The target was aminopyrimidine aminohydrolase from Synergistales.

Target sequence: MVKRLSEILWEENQDIAQSCLNHPFVQGIASGALEREKFNWYVGQDYFYLHAFAKAFCLATVKTPDAEGMRAFHKLAGGALGEMKLHKGFEETLAAEVEKVIPSKATRMYTDFLLATAWSSDAGLIAAATTPCNRLYAWLGQNLKGHLDDESNPYIDWILMYSSDSFEELAKETERLVDLYALDDENTRSVYRYAMICEYEFFDAAWKYSPPEAEL

Starting minibinder sequence: QELRHLSRARRDDIVATFVEATELSGETNLEFQFNRMIRLLLIAYGLSRAAGKALKRETIGRAAPILEARQ

A model of the two together, with the target as the first chain:
């Protein structure tokens, strides 16, 4: 049976996926031991990321060669915009002014990459650039399912969200767009792998965050 | 009962934000949309699992007729 391009891309990046799963930020979510300040900072950085993510899907919508892709990318853009509204709506509770977040180097690495790809490339490469965000998170959530029995874990809803069947369907949708529009070539492999590296760096930056002493 | 630590004003804000985010996304699966939201809120509000489930029922129960009326 011939493997789909999205499956090949995912399999080729298992080294990075395992590094993310084993990363102390992700393991701290799993155990419940992650410091709240690191998680809150991560959520603020995620708002900045979502802005670029939404714009990438908007550009893919414009660049898609047919109505099927236009509807699919448009729906993904809407999902990202809706998620930004959630972050903005709870910014006071999160002790973060999400529109005033100063992006880290890791965040700019990712958002600059997404926007450069989205402006310069076709819908297939945009699909390849955006798929790791969904596929990696679905895979991480599924690997952490065993922790769902720990009611004392303050991060249990993070695991629940990303291990859900609905999130797997979202990951499959972005992978379907890769399979429809991306070429099986070195450009696509390079773009997908760079996005995977950015995901690792995003977790690593959040782990290394230390709050200013006055916020303690 | 499970929500006694979450003021009515905050629950109203949660419903309003949920409705707007759902309209922006076009999401029709309200349980999935709630899962997106709760991953942000559990840490922020310190909710127990029971409180989270109660918030789910209230938020979706209040949001669904609002969203239907706006279609």

All structures and binding effects here were predicted by a model, and none was measured in an experiment.

In the first trial, with F32Y, the binder was expected to bind about as tightly as the starting design, which remained the reference, meaning the best design so far. On the binder's second helix, either ring lay against the target's M161, S166 and F167. A few contacts shifted elsewhere, but the added hydroxyl seemed to offer little.

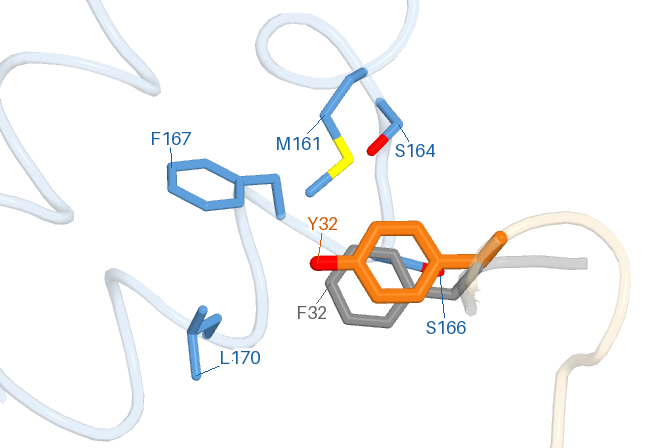
F32Y beside the target's M161, S166 and F167, with the old side chain in gray, the new one in orange and target residues in blue. Dashes in these pictures mark polar contacts in a single prediction; the discussion ignores those that don't recur across predictions.

Swapping in R36Y left a far weaker binder, by prediction. The arginine, also on the second helix, had rested against the target's L86 and M161. The variant could not be placed reliably on the target, so we can only guess that a rigid ring fitted poorly where a flexible, positive side chain had been.

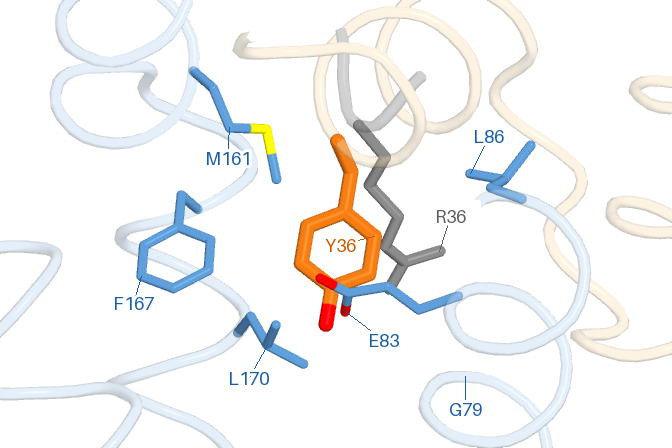
R36Y, laid onto the reference's pose, near the target's E83, L86 and M161.

N35L, when placed in the reference, shifted predicted binding very unfavorably. This second-helix asparagine had only grazed the target's M161, and the leucine variant gave no trustworthy bound structure. So slight a contact did not explain so large a loss.

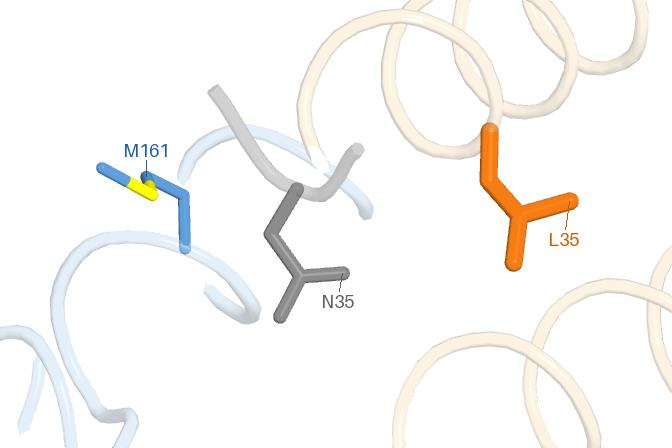
N35L, laid onto the reference's pose, beside the target's M161.

The binder was next changed by I43P. What followed for predicted binding was enhancement, and this variant became the reference. Near the end of the second helix, isoleucine had touched the target's R36, F39, P154 and Y155, while proline kept just the aromatic F39 and Y155. Elsewhere, the binder's R10 and I14 reached the target's T93 and the binder's L41 reached its L94, although the binder's Y45 lost a hydrogen bond to T93. Proline often disrupts a helix, but this close to the end it may have let the neighboring residues settle better.

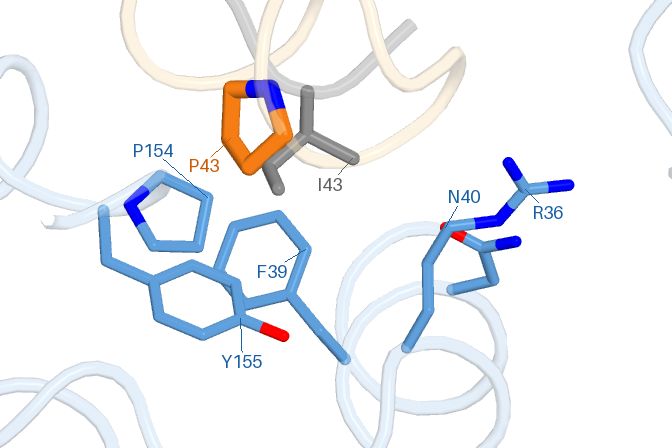
I43P with the target's R36, F39, P154 and Y155.

Our model suggested that R10Y hindered recognition of the target. From the first helix, arginine had leaned on the target's T93 and donated a hydrogen bond to its backbone. Tyrosine merely brushed F90 and T93, and the binder's I14 and L41 lost their newly gained contacts. Those losses probably loosened this edge of the interface, and R10 was kept.

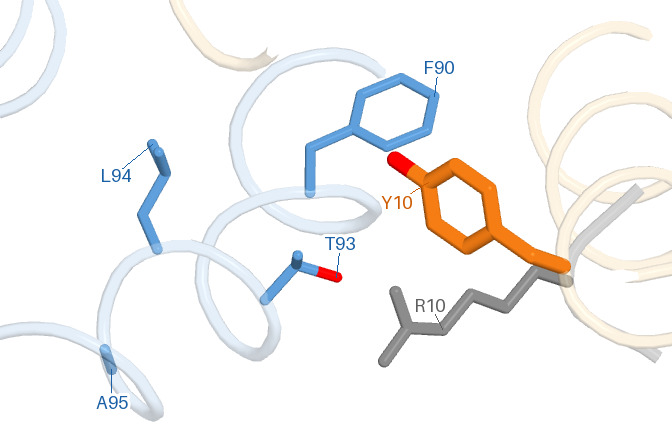
R10Y near the target's F90, T93 and L94.

Versus the reference, the A21E variant was predicted to be much the weaker binder. This first-helix alanine had nestled against the target's G82, K85 and L86. Glutamate formed a salt bridge with K85, but it lost L86 and the whole binder shifted. The charge pairing apparently could not pay for putting a longer side chain where the helices came so close.

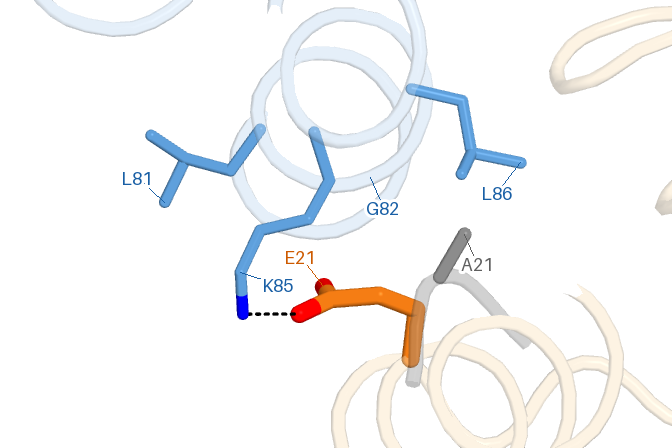
A21E facing the target's G82, K85 and L86.

With L40Q, the binder was expected to bind less tightly. Leucine, on the second helix, had sat among the target's V43, H87 and F90. Glutamine kept the first two and lost F90. The two side chains are of broadly similar size, so the likely problem was a polar amide in a spot that suited hydrocarbon.

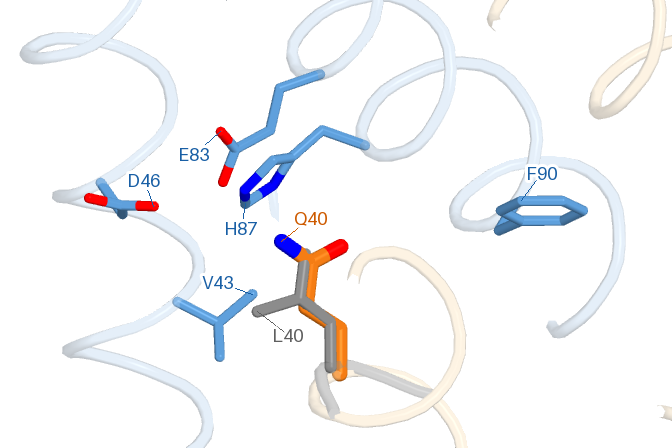
L40Q among the target's V43, H87 and F90.

Swapping in A21H left a much weaker binder in the model. Like glutamate, histidine touched the target's G82 and K85 but gave up L86, and the binder's L24 also came away from G82. Two chemically different substitutions had now fared alike here, which pointed to size: a glycine on the target lets a helix approach closely, provided the facing residue is small.

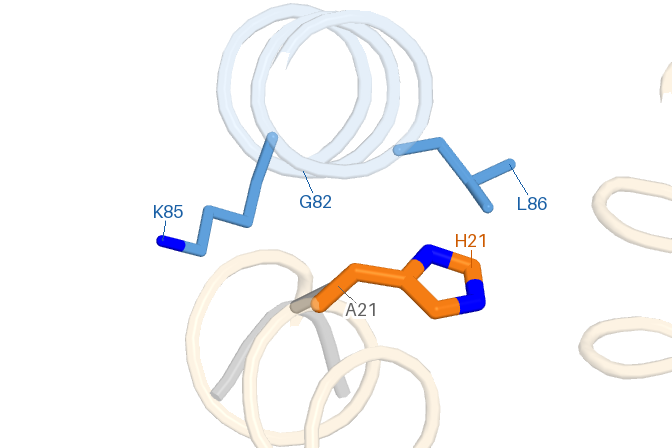
A21H facing the target's G82, K85 and L86.

I14R, when placed in the reference, shifted computed binding unfavorably. On the first helix, isoleucine had contacted the target's T93, whereas arginine lay against F90. That exchange alone explained little, though a charged group may have been an awkward neighbor for this largely nonpolar patch.

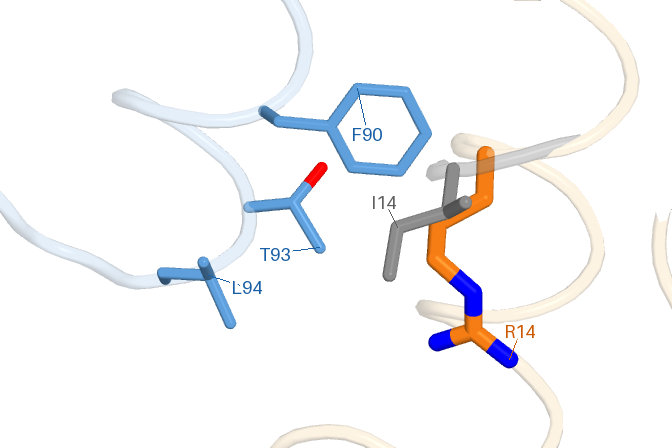
I14R near the target's F90, T93 and L94.

Another trial changed the binder by R49F, with no net effect on predicted binding. On the third helix, arginine had touched the target's I156 and formed a salt bridge with D157. Phenylalanine gave up the bridge and spread across E151, I156 and L160, while other contacts came and went. The extra packing may have offset the lost charge pair. The reference kept its arginine.

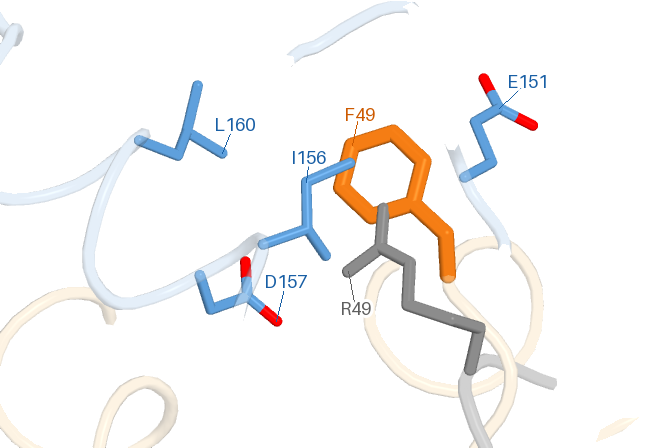
R49F with the target's E151, I156, D157 and L160.

Our model suggested that N35A enhanced recognition of the target, and it joined I43P in the reference. Asparagine in the reference had rested on the target's M161, and alanine did the same. A few contacts elsewhere even disappeared, so the contacts did not account for the gain. One possibility is that alanine, which favors helices far more than asparagine does, steadied the second helix.

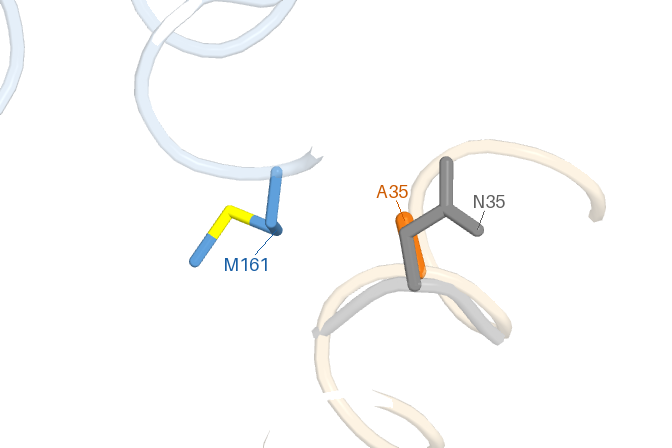
N35A beside the target's M161.

Versus this reference, the R49E variant was predicted to be the weaker binder. Arginine had lain along the target's E151 and I156. Glutamate lost that packing and brought its negative charge close to E151. Since neutral phenylalanine had been tolerated, the cost probably came from repulsion and lost packing more than from the missing positive charge.

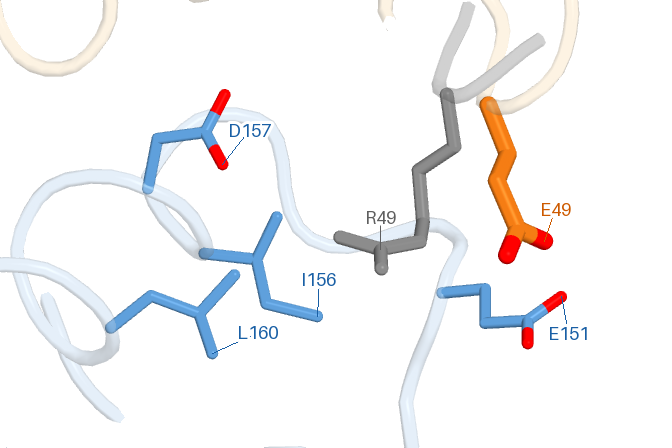
R49E near the target's E151, I156 and D157.

With L42R, the binder was expected to bind more tightly, and the substitution was carried into the reference alongside N35A and I43P. Leucine, on the second helix, had only skimmed the target's P154 and D157. Arginine formed a salt bridge with D157. The likely benefit was that an underused nonpolar side chain gave way to one that complemented the acidic surface opposite.

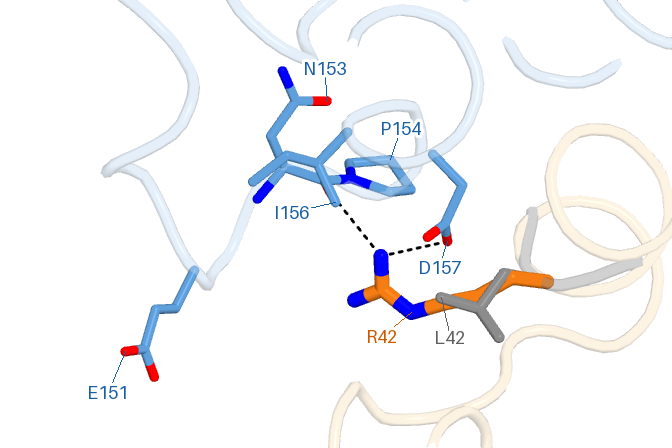
L42R near the target's P154 and D157.

Swapping in A35M left a binder predicted to be about equally good, so alanine stayed. Methionine extended the contact from the target's M161 alone to L160 and S164 as well, and packing increased elsewhere, without a clear benefit. Bulk alone therefore seemed unlikely to explain the earlier leucine result. Perhaps unbranched side chains fitted better than branched asparagine and leucine, although leucine had been tried in a different reference.

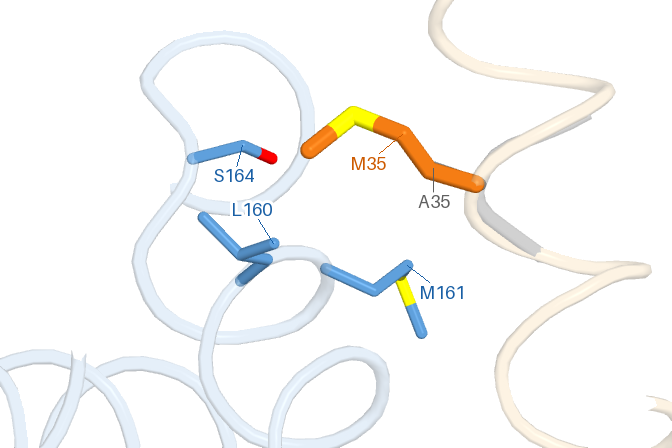
A35M with the target's L160, M161 and S164.

R36D, when placed in the reference, shifted modelled binding unfavorably. Here the binder's arginine had formed a salt bridge with the target's E83 while resting on M161. Aspartate touched E83, L86 and M161 but set one negative charge beside another, and the binder's R39 lost its hydrogen bond to the target's Y162. Together with the tyrosine trial, this suggested a preference for a long, positive side chain.

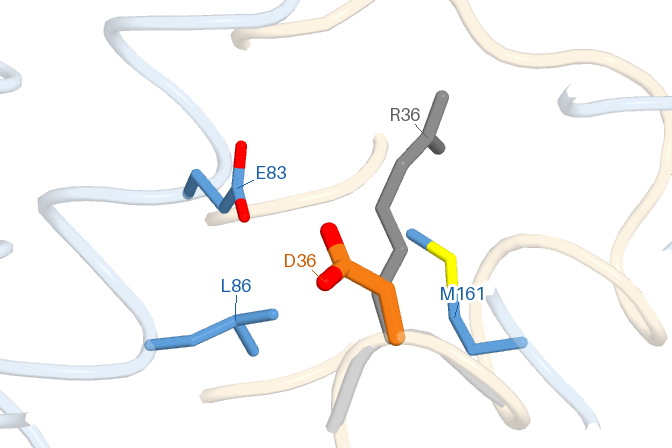
R36D among the target's E83, L86 and M161.

The binder was then changed by S25A. Predicted binding stayed essentially where it was, and so did the reference. At this first-helix position, serine and alanine both made only glancing contact with the target's K75, G78, G79 and G82, so the hydroxyl appeared to contribute little.

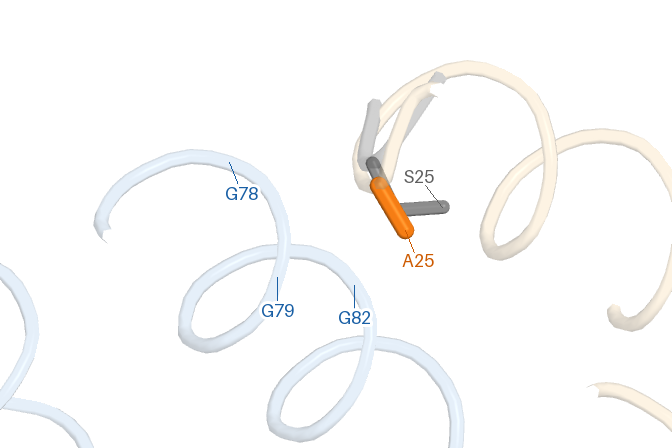
S25A opposite the target's G78, G79 and G82.

The best design overall carried N35A, L42R and I43P. It was predicted to bind far better than the starting design, and its interface was modelled with confidence.

Final sequence: QELRHLSRARRDDIVATFVEATELSGETNLEFQFARMIRLLRPAYGLSRAAGKALKRETIGRAAPILEARQ

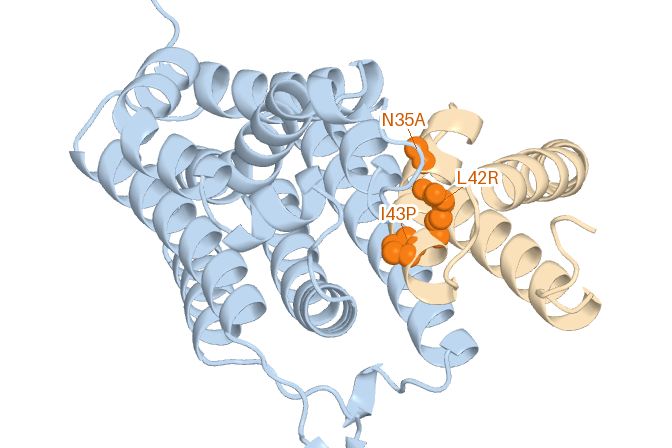
The final complex, with the target in pale blue, the binder in pale orange and the side chains that differ from the start as orange spheres.

So what did this target want from a binder? The predictions favored an interface centered on the binder's second helix, with positive side chains facing the target's acids: R36 and R39 toward E83, and R42 toward D157. Among those charges they favored nonpolar packing, with the binder's L40 against the target's V43 and H87, and proline at 43 against F39 and Y155. Beside the target's M161, position 32 accepted either aromatic ring tried, and position 35 did best with alanine or methionine. The binder's M37, I38, R39 and L41 also lined the interface, but no trial tested them.

On the first helix, the predictions favored a small alanine at 21, opposite the target's G82, and keeping R10 and I14 near its F90 and T93. On the third, position 49 took arginine or phenylalanine. They argued against larger residues at 21, leucine at 35, tyrosine at 10 or 36, arginine at 14 and a polar amide at 40, and against negative charge at 36 or 49, where the target already presented its own.